# Designing a minibinder for FlgB

The target is the flagellar basal body rod protein FlgB from Acidobacteriaceae.

Target sequence: MSAFSSLQVLQGYLKVVSDRQQMIASNMANIDTPGYHTKDLNFQAAMKQVMNTEGEPRFEPASQEIVGLPERPDGNNVNIDRESMLLSQTQLQYSLGVQMVKSSLHTLYSAIKDGN

Starting binder sequence: MSERKKELIKKLKELIKERKEAVDAFMDIKLKNDDPDPEEIYEKALKVHERLQKEFDEVMEELKQ

In silico complex, binder last:
Amino acid sequence: MSAFSSLQVLQGYLKVVSDRQQMIASNMANIDTPGYHTKDLNFQAAMKQVMNTEGEPRFEPASQEIVGLPERPDGNNVNIDRESMLLSQTQLQYSLGVQMVKSSLHTLYSAIKDGN
Amino acid sequence: MSERKKELIKKLKELIKERKEAVDAFMDIKLKNDDPDPEEIYEKALKVHERLQKEFDEVMEELKQ
């Protein structure tokens, strides 16, 4: 895998993580919405597709409703503690991804500058 | 949930929207283009991500309080 292909995979990783964070934030915003069902994506399946395509074509992970969570009498199944933990997890994942992009760029351009 | 926490969650949604836009722009950088200086293009995109990361961390820190 070339350094540029590694960057494309990392870009895809950042997309999957940010798409997941959008779902998490929407779940948290709907804590009081009657009948709302928590949404998420299958992170491992999304990452497998990113790896298999080396970040191309651009992958759009599918959102899905999460079943099996306890529902309140109004039908809402959002668990704010669960969503808060996932938000923290995905922020760490995003931070790691950004640092890995920075490292890949530094390595790539150091090799170019050292020349031949 | 408290009115402050609802406000912070709204701000997080706005930051996530900006983050997704920044990710889309980042993914549109084509390494096969003959543009001069792809390093500058990537560093510019990374600065946007780093700013958003800092703002996101500030909001999350307040959410924990």

All structures and binding outcomes here come from prediction, not from experiment.

## The middle of the interface

Trial 1: What does R19E+H49F do to the starting binder?

Prediction: It is expected to hurt. In the binder's first helix, R19 lies against target S18 and Y94 and hydrogen bonds to Q21 and Q91. The shorter, acidic glutamate keeps only Q91 and Y94. In the second helix, F49 trades histidine's hydrogen bond to target Y94 for contact with V98. Either loss could matter.

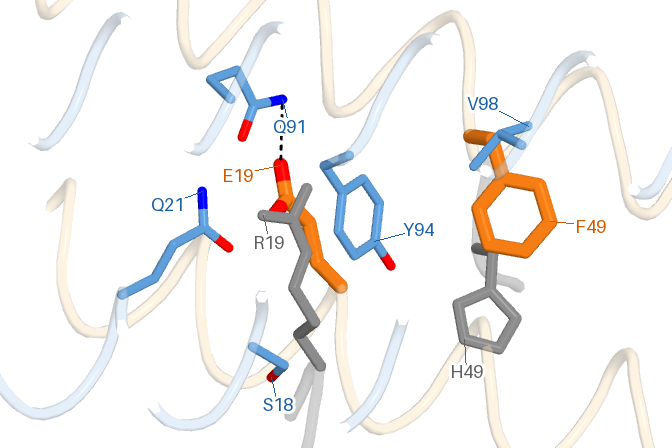
R19E+H49F near target Q21, Q91, Y94 and V98, with old side chains gray, new ones orange and target residues blue. The close-ups each come from a single predicted structure, whose polar contacts are dashed; the description keeps to bonds found in a majority of the models.

Trial 2: How does K13V+I16H+D57N compare with the starting design?

Prediction: It comes out behind. V13 still touches target A25, and N57 still bonds to Q91. H16 adds hydrogen bonds to the target backbone at S18 and Q22, but binder K20 loses its bond to Q22 and approaches the like-charged target K15, which may offset the gain.

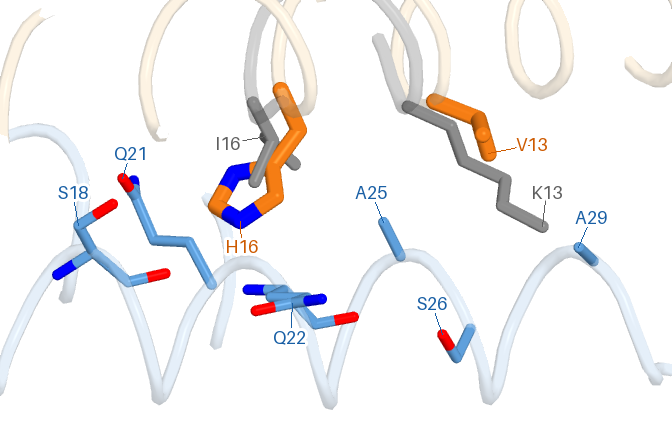
I16H and K13V beside target S18, Q21, Q22 and A25.

Trial 3: What follows from M1F+L12F+D28K?

Prediction: The combination is expected to hurt, and the binder shifts. F1 adds target I80 to its contact with I31, and F12 settles against target Q21 and L87. Reversing the charge at binder position 28, however, removes a salt bridge to target R58, one possible cost.

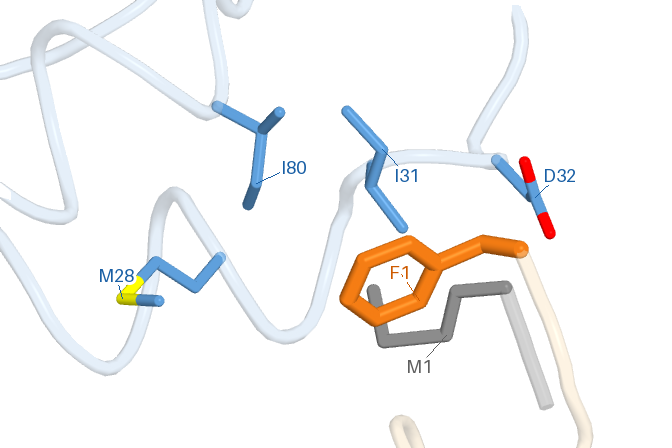
M1F near target M28, I31, D32 and I80.

Trial 4: How does R19E+K30S+D57F fare?

Prediction: It falls far behind, in a shifted pose. E19 contacts only target Y94, and F57 cannot make aspartate's hydrogen bond to target Q91. S30 gains contact with target L105, but both substitutions facing Q91 leave that polar side chain with less support.

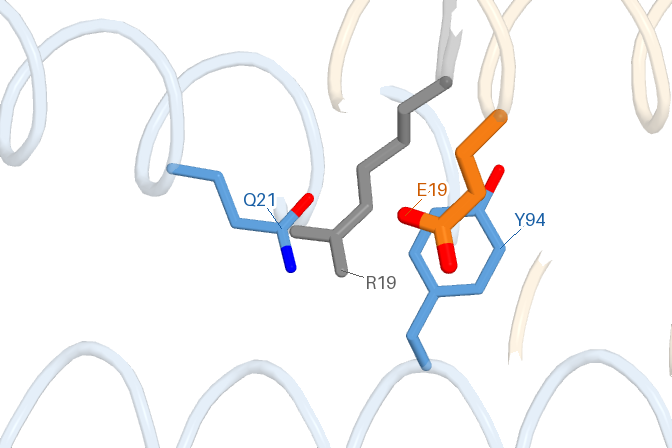
R19E with target Q21 and Y94, the old binder laid onto the new pose.

Trial 5: What about K13R+R19E?

Prediction: This pair is expected to hurt greatly. R13 touches target A25 just as lysine does. E19 again loses target S18 and Q21, while neighbouring binder K20 loses its salt bridge to target D19. Suspicion falls on the glutamate, though it is not tested alone.

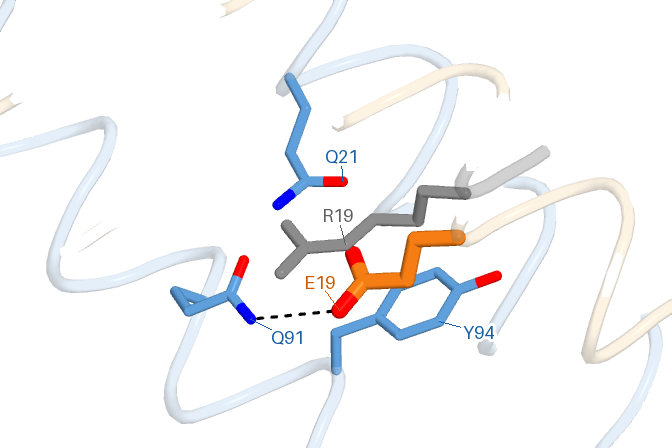
R19E with target Q21, Q91 and Y94, the old binder laid onto the new pose.

## Along the first helix and across to the second

Trial 6: Where does K6P+L31D+E50I leave the design?

Prediction: It comes out behind. P6 gives up a salt bridge to target D32, and proline tends to disrupt helices. D31 abandons leucine's hydrophobic contact with target F4. I50 loses a salt bridge to target K102 and only grazes V98.

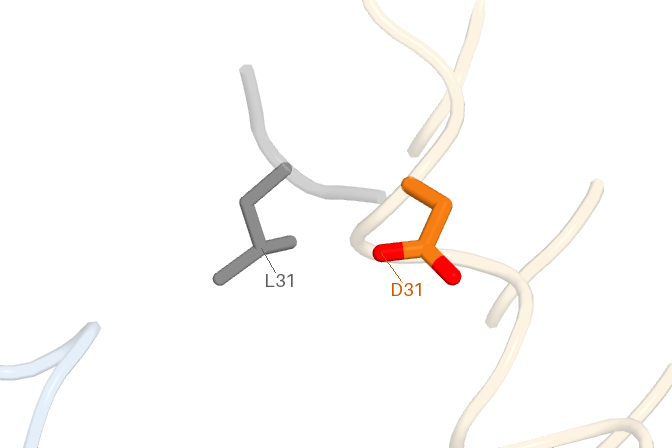
L31D, with the old binder laid onto the new pose and no target residue close enough to draw.

Trial 7: What is the effect of K13E+R19F?

Prediction: It is expected to hurt badly. The binder has no reliable placement, so new contacts cannot be read. Positive charges disappear from binder positions facing target A25 and Q21, and phenylalanine cannot supply arginine's hydrogen bonds.

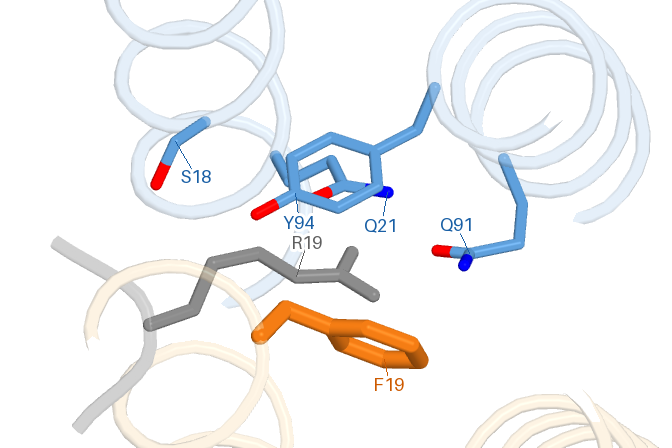
R19F with target S18, Q21, Q91 and Y94.

Trial 8: How does I9W+R19L+F26Q compare?

Prediction: It lands far behind, again without a trustworthy pose. Tryptophan may be too bulky where binder I9 meets target M28 and A29. Leucine removes the charge at binder position 19, and glutamine replaces the ring lying against target Q11 and V101. Their effects cannot be separated.

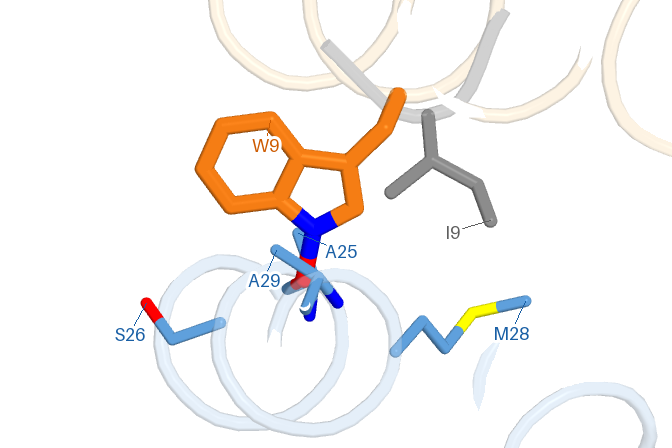
I9W with target A25, S26, M28 and A29.

Trial 9: What does M27L+P38I change?

Prediction: The design stays about level. L27 rests against target Q11 and K15 as methionine does, and I38, like proline, only brushes target Y109. Similar contacts fit the similar outcome.

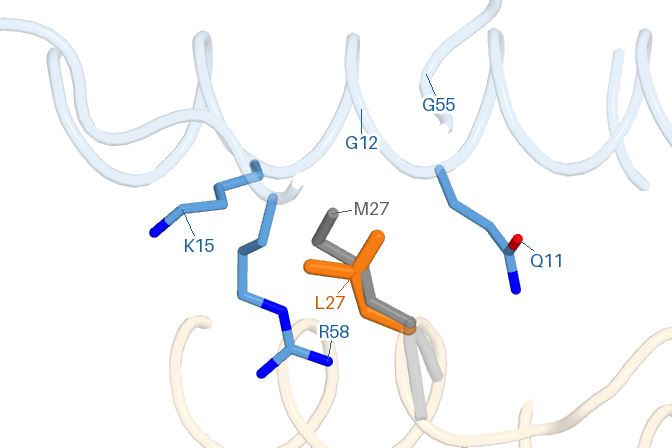
M27L near target Q11, K15 and R58.

Trial 10: What happens with R19E+K20R+E50R?

Prediction: A large setback is expected, with the binder repositioned. E19 retains only target Y94. R20 keeps the salt bridge to target D19 but loses Q22, and R50 forfeits the bridge to target K102, whose charge it now shares. The starting design remains the best design so far.

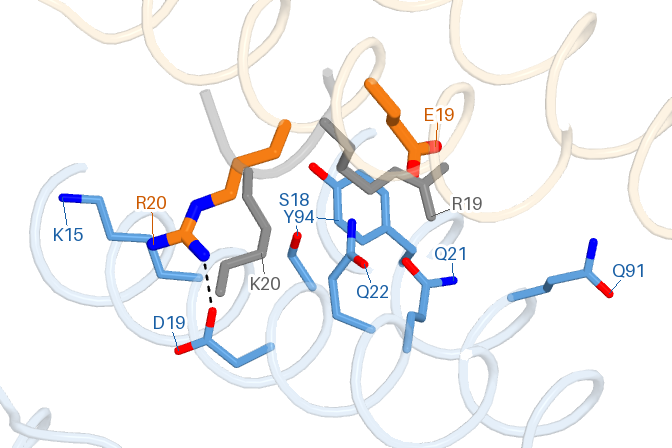
K20R and R19E among target K15, S18, D19, Q22 and Y94.

## The surfaces around target S18 and L87

Trial 11: How does K20H+K30V+M60F fare?

Prediction: It comes out ahead and becomes the best design so far. The pose shifts, and H20 leaves target D19 and Q22 to lie against L14, K15 and S18 and hydrogen bond to Y94. V30 meets target L105, where lysine has no steady partner. F60 covers target S84, L87 and S88. Better packing may outweigh the lost salt bridge, but no single substitution can take the credit. All three carry forward.

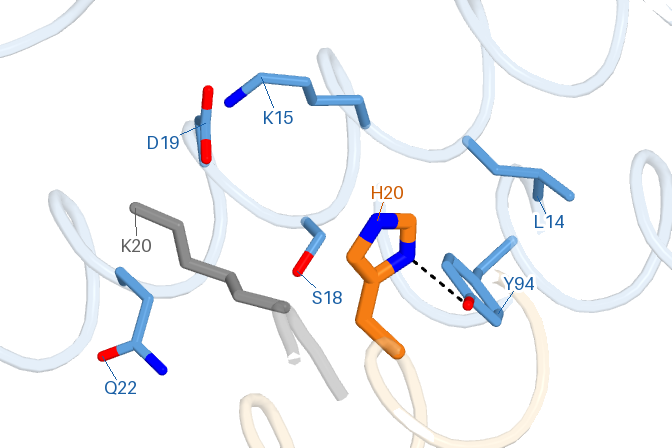
K20H with target L14, K15, S18, D19 and Y94.

Trial 12: On this new background, what does L31Q+D57N+F60Y do?

Prediction: It is expected to hurt greatly. Polar Q31 keeps target F4 but loses L7 and Q8, and N57 no longer bonds to target Q91. Y60 gains a hydrogen bond to the backbone of target S84, while binder H20 loses its bond to target Y94. Weaker packing near both ends may contribute.

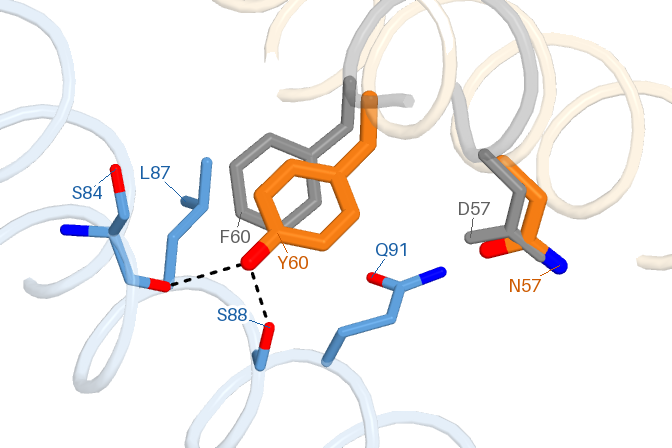
F60Y and D57N beside target S84, L87, S88 and Q91.

Trial 13: What comes of I16Y+D28E+Q53Y?

Prediction: The design drops far behind. Y16 swaps target Q22 for L87, while binder F56 loses L87, suggesting that the rings compete for space. E28 keeps a hydrogen bond to target Q11 but loses the R58 salt bridge. Y53 gives up glutamine's bond to target S95.

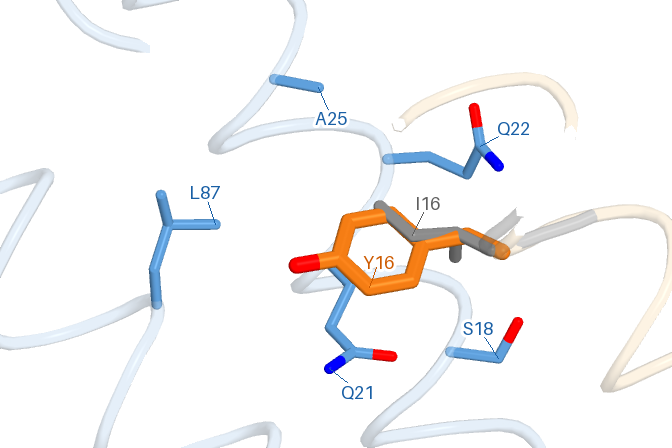
I16Y near target Q21, Q22 and L87.

Trial 14: How does I9V+V30A+F60Y compare?

Prediction: This set is expected to hurt considerably. The smaller V9 keeps target A29 but loses A25 and M28, while A30 still touches target L105. Y60 retains only target S84. Both trials containing F60Y fare poorly, hinting that its hydroxyl is unwelcome, though other substitutions accompany it each time.

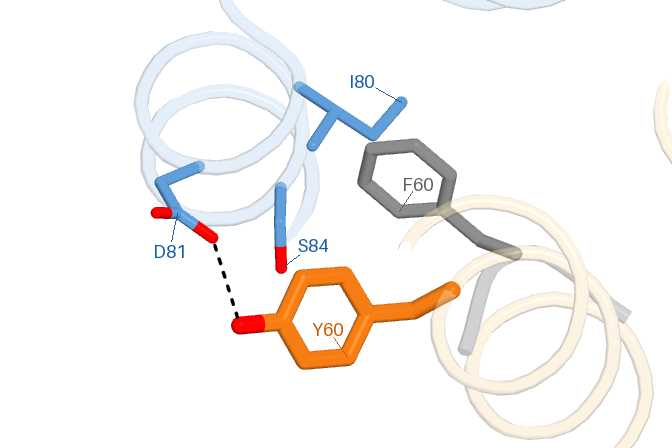
F60Y near target I80, D81 and S84, the old binder laid onto the new pose.

Trial 15: What about I16V+K17E+F56E?

Prediction: It comes out roughly even and is not kept. Despite a shifted pose, V16 preserves contact with target Q21 and Q22, and E17 adds a hydrogen bond to Q22. E56 still touches target L87 and now bonds to Q91, so an aromatic ring seems optional at this binder position.

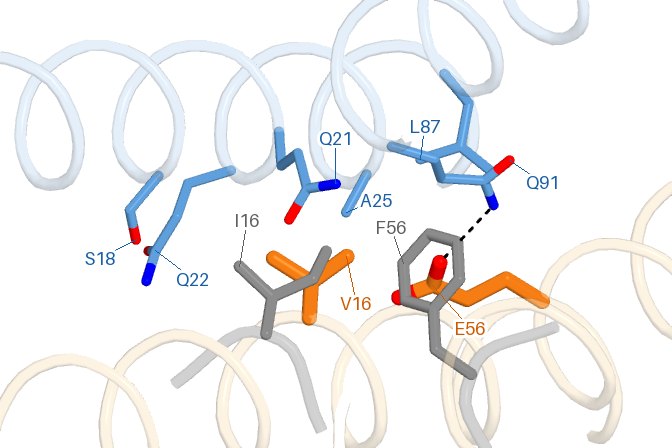
I16V and F56E with target Q21, Q22, L87 and Q91.

Trial 16: What does I16Q+H20L do?

Prediction: It falls well behind. Q16 leaves target Q21 and Q22 for S18, bonding to its backbone. L20 keeps target L14 and K15 but loses S18 and cannot hydrogen bond to Y94. Histidine may suit this spot because it offers both a packing surface and a polar partner.

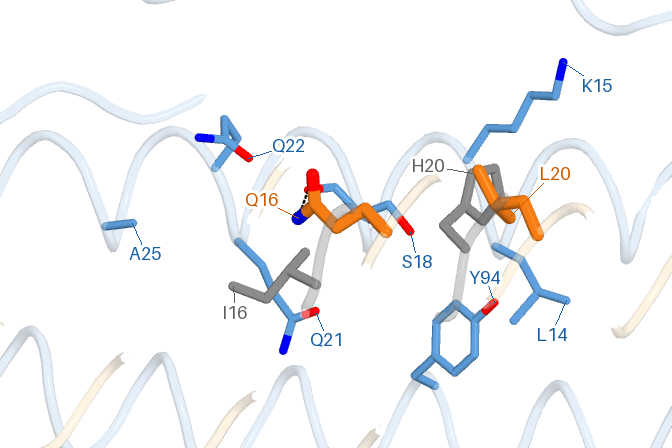
H20L and I16Q among target L14, K15, S18, Q21 and Y94.

Trial 17: How does M1A+F56L+F60L fare?

Prediction: It is expected to hurt. A1 loses methionine's hold on the target loop around I31 and D32. L56 preserves contact with target L87 and Q91, but L60 reaches only S84. Lost coverage at binder positions 1 and 60 is the likelier explanation.

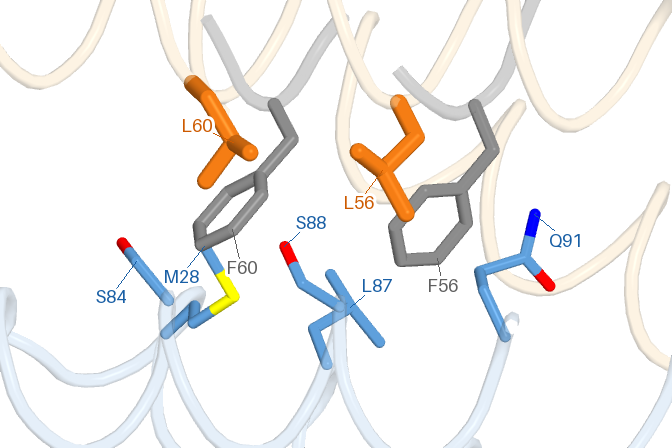
F60L and F56L near target S84, L87 and Q91, the old binder laid onto the new pose.

## The first helix facing target Q11 and Y94

Trial 18: What is the effect of R19K+M27L?

Prediction: The pair comes out ahead and becomes the best design so far. K19 stays positive but loses arginine's hydrogen bonds, only skimming target Q91 and Y94. L27 keeps target Q11 and V101 while losing L7 and L10. Elsewhere, binder H20 gains packing with target Y94, and binder Q53 replaces D57 in bonding to target Q91. These contacts do not clearly explain the gain, and neither substitution is tested alone.

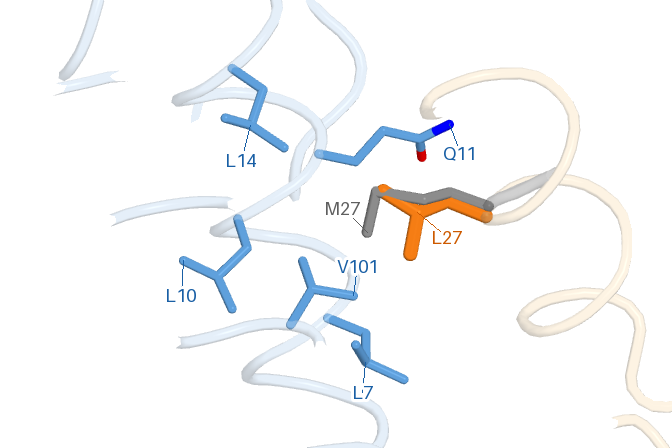
M27L with target L7, L10, Q11 and V101.

Trial 19: What does K13Q+L27I change?

Prediction: Little difference is expected, and the pair is not kept. Q13 retains target Q22 and A25 but loses the hydrogen bond to S26. I27 meets target Q11 and V101 just as leucine does, suggesting that either shape fits.

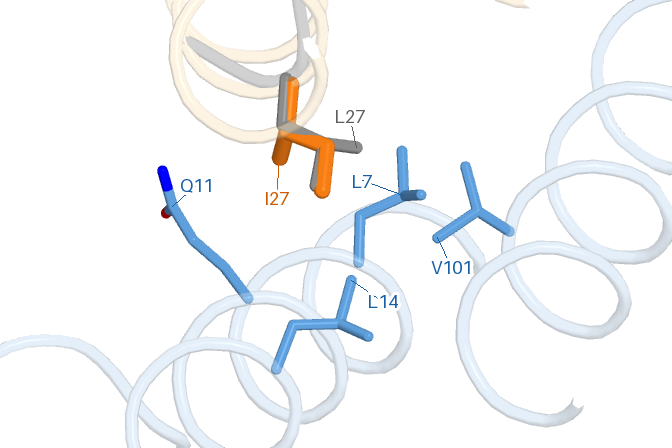
L27I with target L7, Q11, L14 and V101.

## The interface as a whole

The overall best design comes from trial 18 and carries R19K+K20H+M27L+K30V+M60F. It comes out far ahead of the start in the prediction, with a confidently modelled interface.

Final binder sequence: MSERKKELIKKLKELIKEKHEAVDAFLDIVLKNDDPDPEEIYEKALKVHERLQKEFDEVFEELKQ

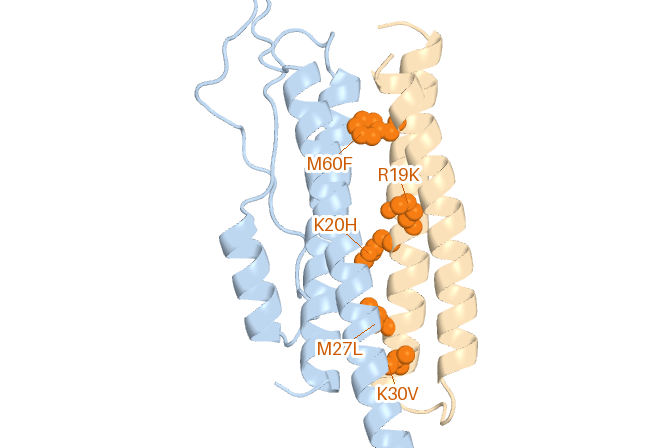
The final complex, with the target pale blue, the binder pale orange and side chains that differ from the start as orange spheres.

Because substitutions come in groups, preferences at single positions are inferences. The predictions favor hydrophobic packing toward both ends of the interface. At one end, binder M1 and I9 cover the target's stretch from M28 to I31, and binder F60 covers target S84, L87 and S88. At the other, binder L27 meets target Q11 and V101, binder V30 meets target L105, and binder L31 meets target F4, L7 and Q8.

In the middle, the predictions favor histidine at binder position 20, packing against and bonding to target Y94, and a compact branched side chain at 16, against target Q21 and Q22. Binder position 19 does best with lysine or arginine, apparently more for charge or character than for particular hydrogen bonds. Binder D24 and D28 supply polar partners for target Q11, as binder Q53 does for target Q91. Positions 13 and 56 tolerate some variation.

The substitutions to avoid, judging by the designs predicted to bind less well, are acidic or hydrophobic residues at binder position 19, rings or glutamine at 16, polar residues at 31, tyrosine or leucine at 60, and changes in size at 1 and 9.